A phenylalanine lies in a nonpolar patch on the target, leucine-rich repeat and death domain-containing protein 1 of Chiloscyllium punctatum, where it meets two helices of a 77-residue minibinder.

The target sequence, possibly a single domain, is: MTTGVVYCVWQIKNLPDELCNLTELRELDISYNALTSIPANIGEMKNLERLVAAYNKITYLPKSLTTLTNLLSINLRGNALTSLPTNFGQLQSLKEIDLNENPLVRPPKIVCEGGTLTPIEQYLKYAYEKDKKFLKKVLQLIPNHVSPEDFGYFCSKLHLPASDITALEKSRNSVK

The starting binder is: MSKSSRSKKSRELFEKLLEKLEKKASHPFEIAIKLYEVMQPYEKYLKRRGRKSSSSFIDRLKRLMEEHDEEIQSFHR

All structures and effects on binding described here are computational predictions, not measurements.

That phenylalanine is F154, which binder helices 1 and 2 cover along with target I142, F151 and L158. Binder helix 3 runs past target L141, F134 and Y126. Each step places substitutions in the parent, the best binder so far.

Step 1 is Y45V/F75Y, and its predicted effect is that binding gets weaker. Valine at binder position 45 still touches target Y153 but cannot make the tyrosine's hydrogen bond to D150. Binder Y75 gains a hydrogen bond to the backbone of target Y123 and loses Q122. The missing D150 bond is a plausible cost, although the two substitutions are not separated.

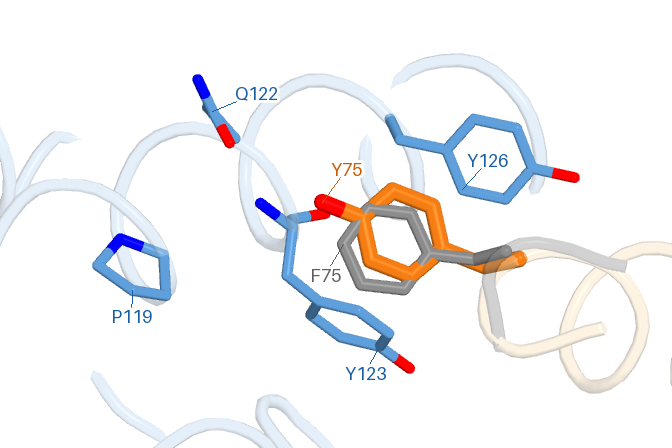
F75Y, with the old side chain gray, the new one orange, and target Q122, Y123 and Y126 blue. Only one of the repeated predictions is pictured each time, with dashes for its possible hydrogen bonds; a bond that most other predictions lack is treated as absent in the text.

For step 2, R11Q/Q73R, the computed binding call is a gain. In helix 1, position 11 trades a hydrogen bond to target N144 for contact with P143. In helix 3, position 73 previously had no steady partner and now grazes target V105, P108 and Y123. These modest changes do not clearly explain the gain. Both substitutions are carried forward.

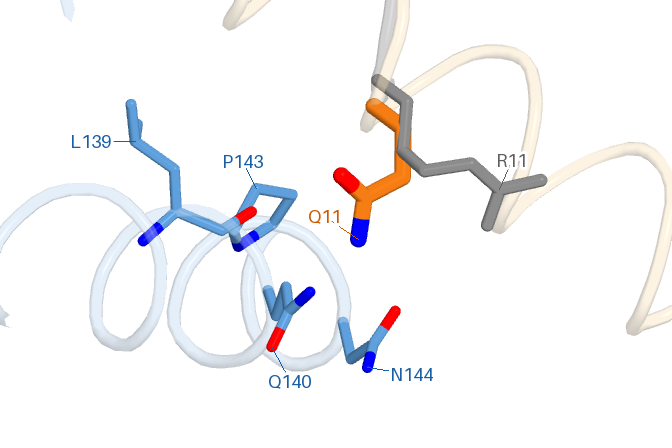
R11Q near target L139, Q140, P143 and N144.

According to the structural model, V38M/R73V in step 3 decreases binding. Methionine meets the same target residues as valine did (F154, K157 and L158), while position 73 gives up its light contacts. The longer, more flexible methionine may fit less well, or the arginine may be missed.

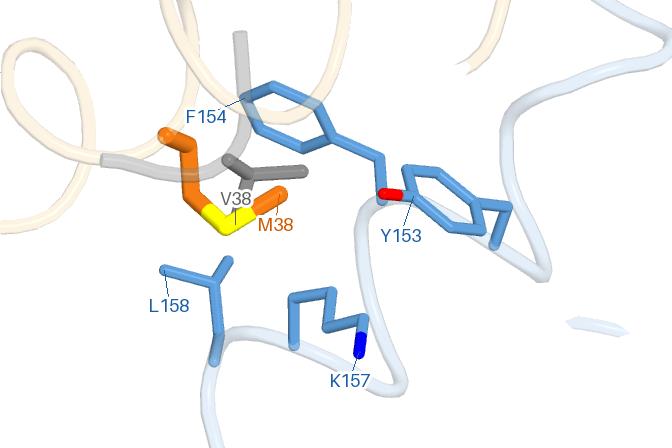
V38M beside target F154, K157 and L158.

In the L13M/Y42E/Y45R variant of step 4, predicted recognition of the target is far poorer. The parent's Y42, in helix 2, lies against target V146, D150 and Y153 and hydrogen-bonds to D150 and the S147 backbone. Glutamate keeps only a glancing contact with Y153, and its charge probably suits the acidic D150 badly. Binder R45 forms a salt bridge to D150, evidently too little compensation, and M13 loses target P148.

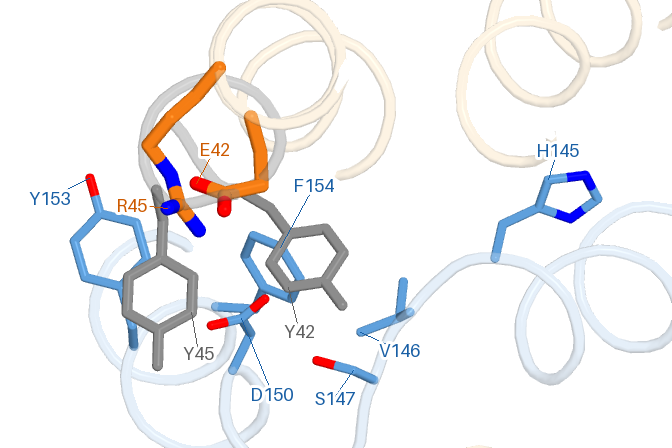
Y42E/Y45R with target V146, S147, D150 and Y153.

If I31V/Y42R is introduced, as in step 5, binding is expected to weaken. Binder V31 preserves the contact with target L135. Arginine at 42 pairs with target D150 and touches Y153 but lacks the V146 contact and the S147 bond, suggesting that complementary charge does not replace the fit of tyrosine.

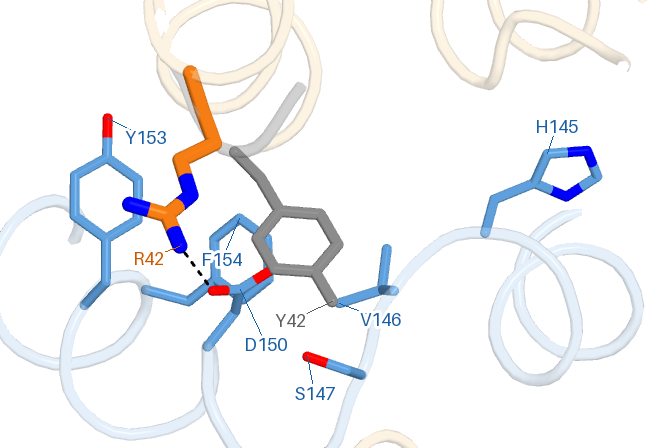
Y42R with target V146, S147, D150 and Y153.

In step 6, L17F/L35S/Y42F seems unfavorable to modelled binding. Phenylalanine at 42 retains the ring contacts but, without a hydroxyl, neither hydrogen bond. Binder L35 rested on target F154, whereas the small, polar serine only skims that nonpolar surface, and F17 exchanges target L158 for L160 and L168. The whole binder also shifts, so no one substitution can be blamed.

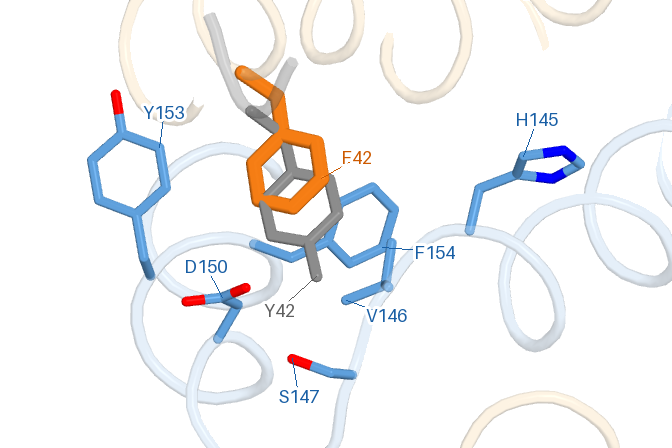
Y42F among target V146, S147, D150 and Y153.

The expected effect of M1F/K34R, step 7, is that binding gets weaker. Binder position 1 has no steady target contact before or after, and arginine at 34 in helix 2 firms up a marginal contact with target L158. Nothing local explains the loss, although binder K9 and L13 both let go of target P148.

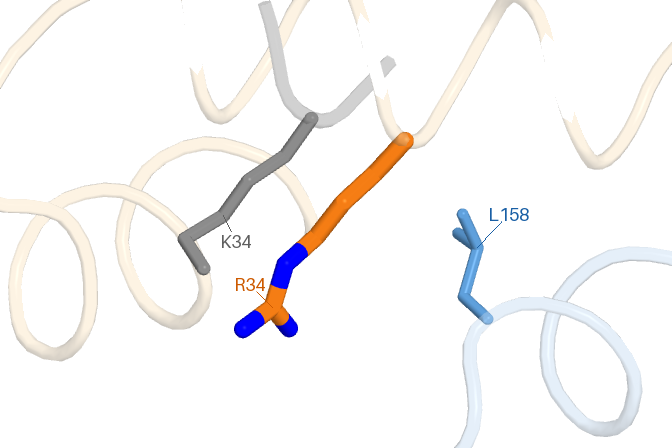
K34R next to target L158.

For K16L/E71F/I72M in step 8, the computed call is essentially no change, and the parent is kept. Phenylalanine at 71 forfeits a hydrogen bond to target Y126 and a salt bridge to K130. Binder M72 keeps most of the isoleucine's contacts and adds target R106, while L16 settles against target S171. Either the polar links of E71 matter little or the other substitutions offset their loss.

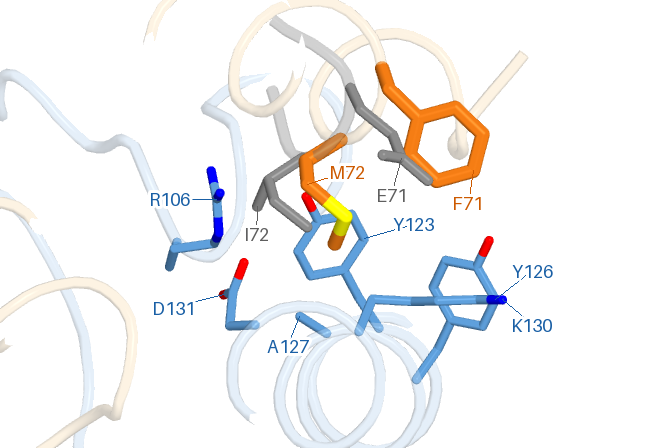
E71F/I72M with target R106, Y123, Y126 and K130.

The model indicates that S10Q/K20R/Y42I, step 9, decreases binding. In helix 1, the small S10 hydrogen-bonds to the target backbone at P143 and V146; glutamine, perhaps too long for the space, makes neither bond. Isoleucine at 42 keeps only target Y153. Binder R20 conserves the salt bridge to target D164, making the other two substitutions the likelier causes.

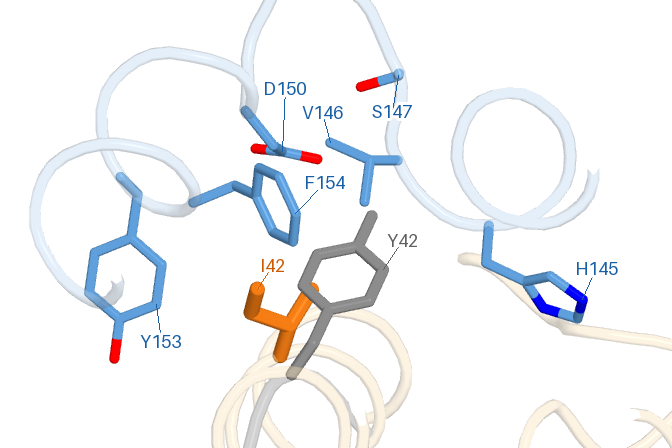
Y42I near target V146, S147, D150 and Y153.

In step 10, the L17F/H76V variant shows poorer predicted recognition. Binder L17 sits against target F151, C155 and L158. The bulkier phenylalanine keeps C155 but otherwise meets L160, D164 and L168, which suggests that it does not fit the leucine's place. Near the binder's C terminus, position 76 moves from target I110 to Y123 and may also contribute.

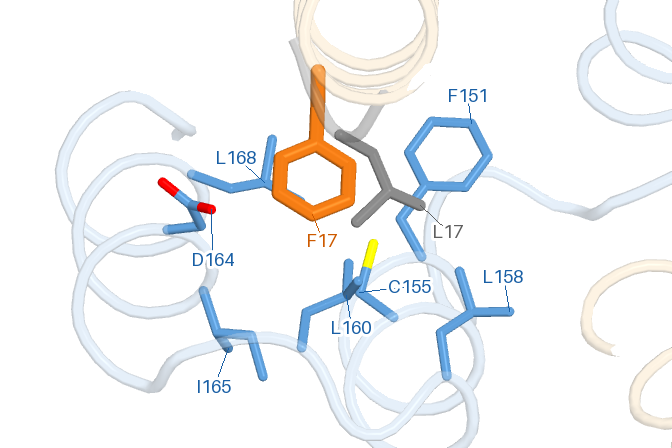
L17F among target F151, C155, L158, L160 and L168.

With Y42H/R77Y introduced in step 11, binding is expected to weaken sharply. Histidine is aromatic and polar but shorter than tyrosine, and it only brushes target D150, apparently unable to bridge to S147. The binder's terminal Y77 gains contacts with target T118, P119 and Q122 without rescuing the design.

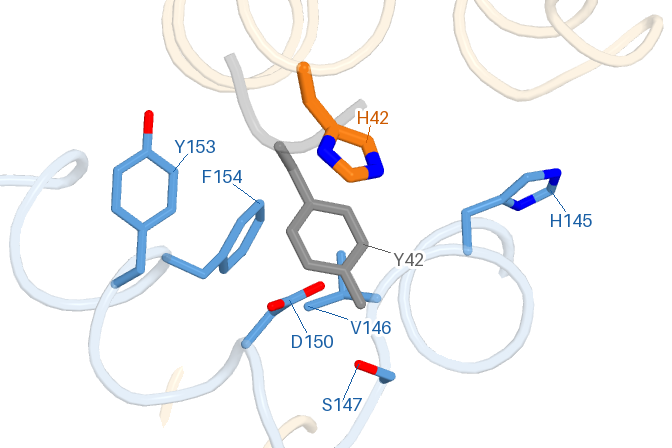
Y42H with target S147, D150 and Y153.

Placed in the parent at step 12, L21A/V38A appears unfavorable to predicted binding. Position 21 is only loosely in touch with target L158 and L160 in either form. Alanine at 38 loses the valine's packing against target F154, K157 and L158, and instead has a backbone hydrogen bond to Y153. Reduced nonpolar burial is a reasonable explanation.

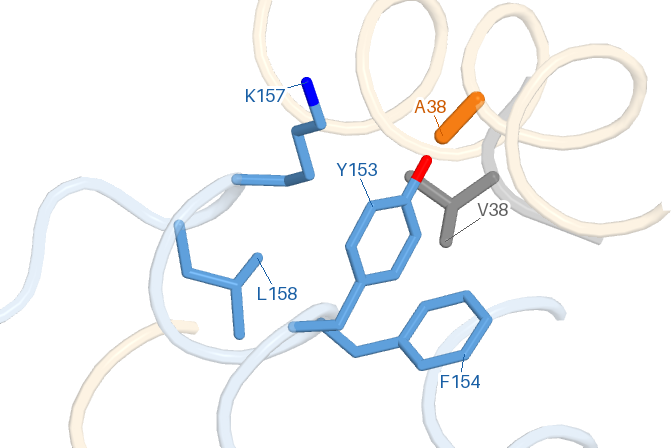
V38A beside target Y153, F154, K157 and L158.

Step 13 is F14L/F75L, and its predicted effect is that binding gets much weaker. Binder F14 spans target L139, I142, P143, V146, F151 and F154, and leucine no longer reaches the last three. Leucine at 75 retains target Y123 and Y126 and adds A127. The contacts therefore point to a gap at position 14, where a ring had met the target's aromatic pair.

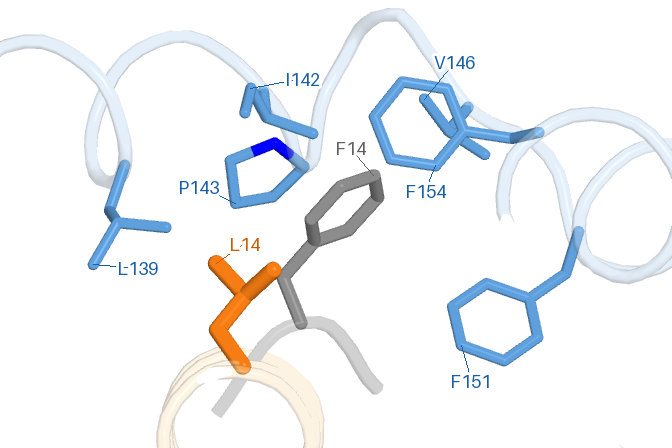
F14L with target I142, P143, V146, F151 and F154.

The computed binding call for R6K/Y36F/F57M, step 14, is a loss. Lysine at 6 keeps the positive charge but not the salt bridge to target E149. In helix 3, methionine at 57 holds target H145 but loses L141 and I142, which the ring had covered. Position 36 stays marginal, so the other two changes are the more plausible causes.

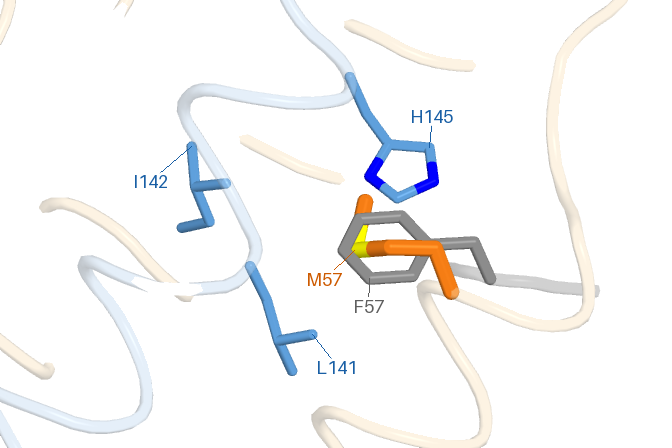
F57M near target L141, I142 and H145.

According to the structural model, S26D/L64D/F75Y in step 15 increases binding. In the loop after helix 1, serine scarcely reached target T86, whereas aspartate hydrogen-bonds to its side chain and backbone and touches target K63. Binder D64 keeps the leucine's contact with target F134 and adds a salt bridge to K137. Position 75 keeps the same partners, Y123 and Y126. The new polar links probably help, though none is isolated, and all three substitutions enter the parent.

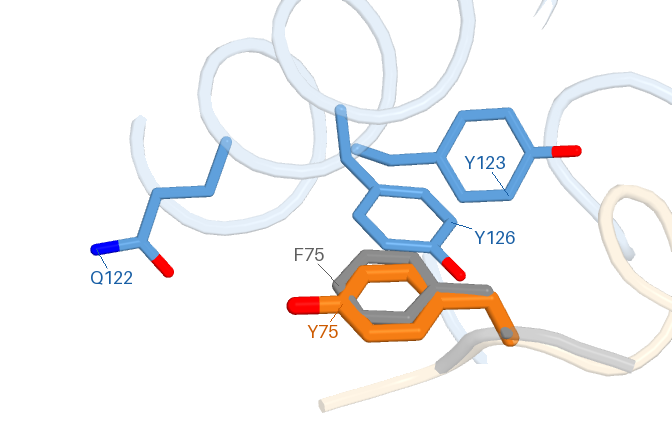
F75Y alongside target Q122, Y123 and Y126.

In the P28M/L35K/Y75I variant of step 16, predicted recognition is far poorer. Position 35 leaves target F154 for F134, and the binder shifts on the target, plausibly because a charged lysine is costly in a nonpolar patch. At the start of helix 2, M28 loses the proline's contact with target D131, while binder I75 still meets target Y123 and Y126.

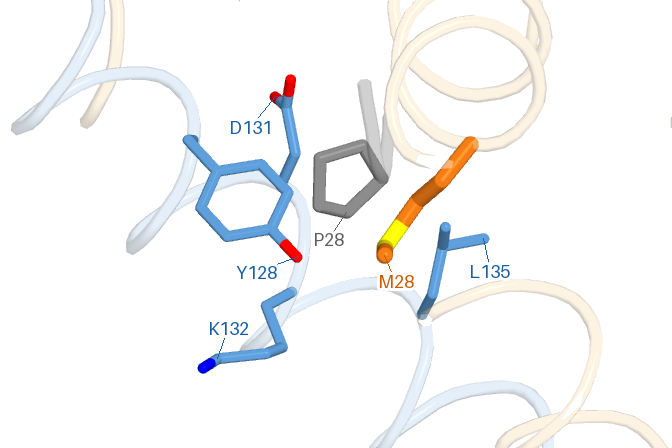
P28M with target Y128, D131, K132 and L135.

If P28H/F29K is introduced, as in step 17, binding is expected to weaken. Histidine keeps the proline's partners, target Y128, D131, K132 and L135. Lysine at 29 loses the aromatic contact with target F134 and brings a positive charge close to target R106. Lost packing and repulsion may both contribute.

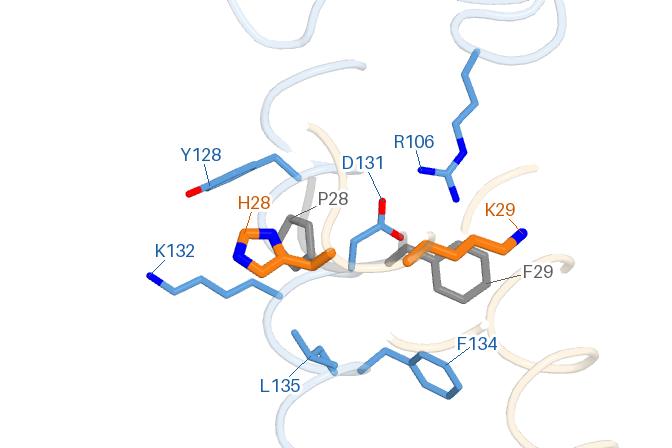
P28H/F29K near target R106, Y128, D131 and F134.

The best design overall comes from step 15, carries R11Q/S26D/L64D/Q73R/F75Y, and has a confidently modelled interface with better predicted binding than the start. Its sequence is: MSKSSRSKKSQELFEKLLEKLEKKADHPFEIAIKLYEVMQPYEKYLKRRGRKSSSSFIDRLKRDMEEHDEEIRSYHR

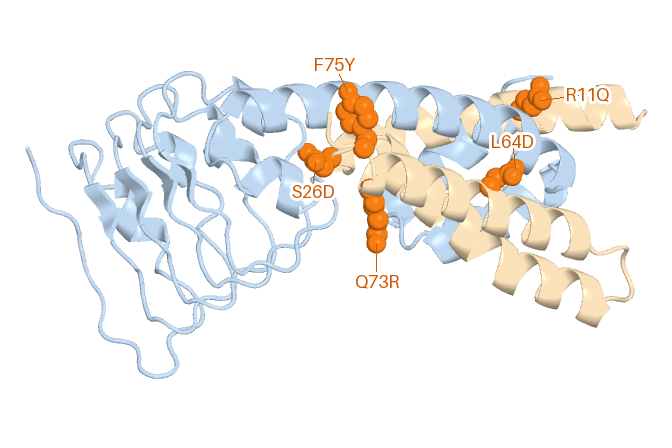
The whole final complex, with the target pale blue, the binder pale orange and the side chains that differ from the start as orange spheres.

The predictions favor a binder that covers the patch around target F154 with closely fitting nonpolar side chains: an aromatic ring at binder position 14, leucines at 17 and 35, and valine at 38. Beside this patch they favor tyrosine at 42, which combines ring packing with hydrogen bonds to target S147 and D150. Every variant replacing it fares worse, although each carries other substitutions. The favored designs also keep a small hydrogen-bonding residue at 10, arginine at 6 opposite target E149, and phenylalanines at 29 and 57 against target F134 and I142, respectively.

Predicted gains come with grouped substitutions outside that core, including aspartates at 26 and 64 that reach target T86 and K137, and glutamine at 11 together with arginine at 73. The predictions argue against shrinking binder position 14, enlarging 17, resizing 38, making 35 polar or charged, and putting lysine at 29 near target R106. They also suggest that extra contacts at the binder's C terminus do not make up for losses around target D150 and F154.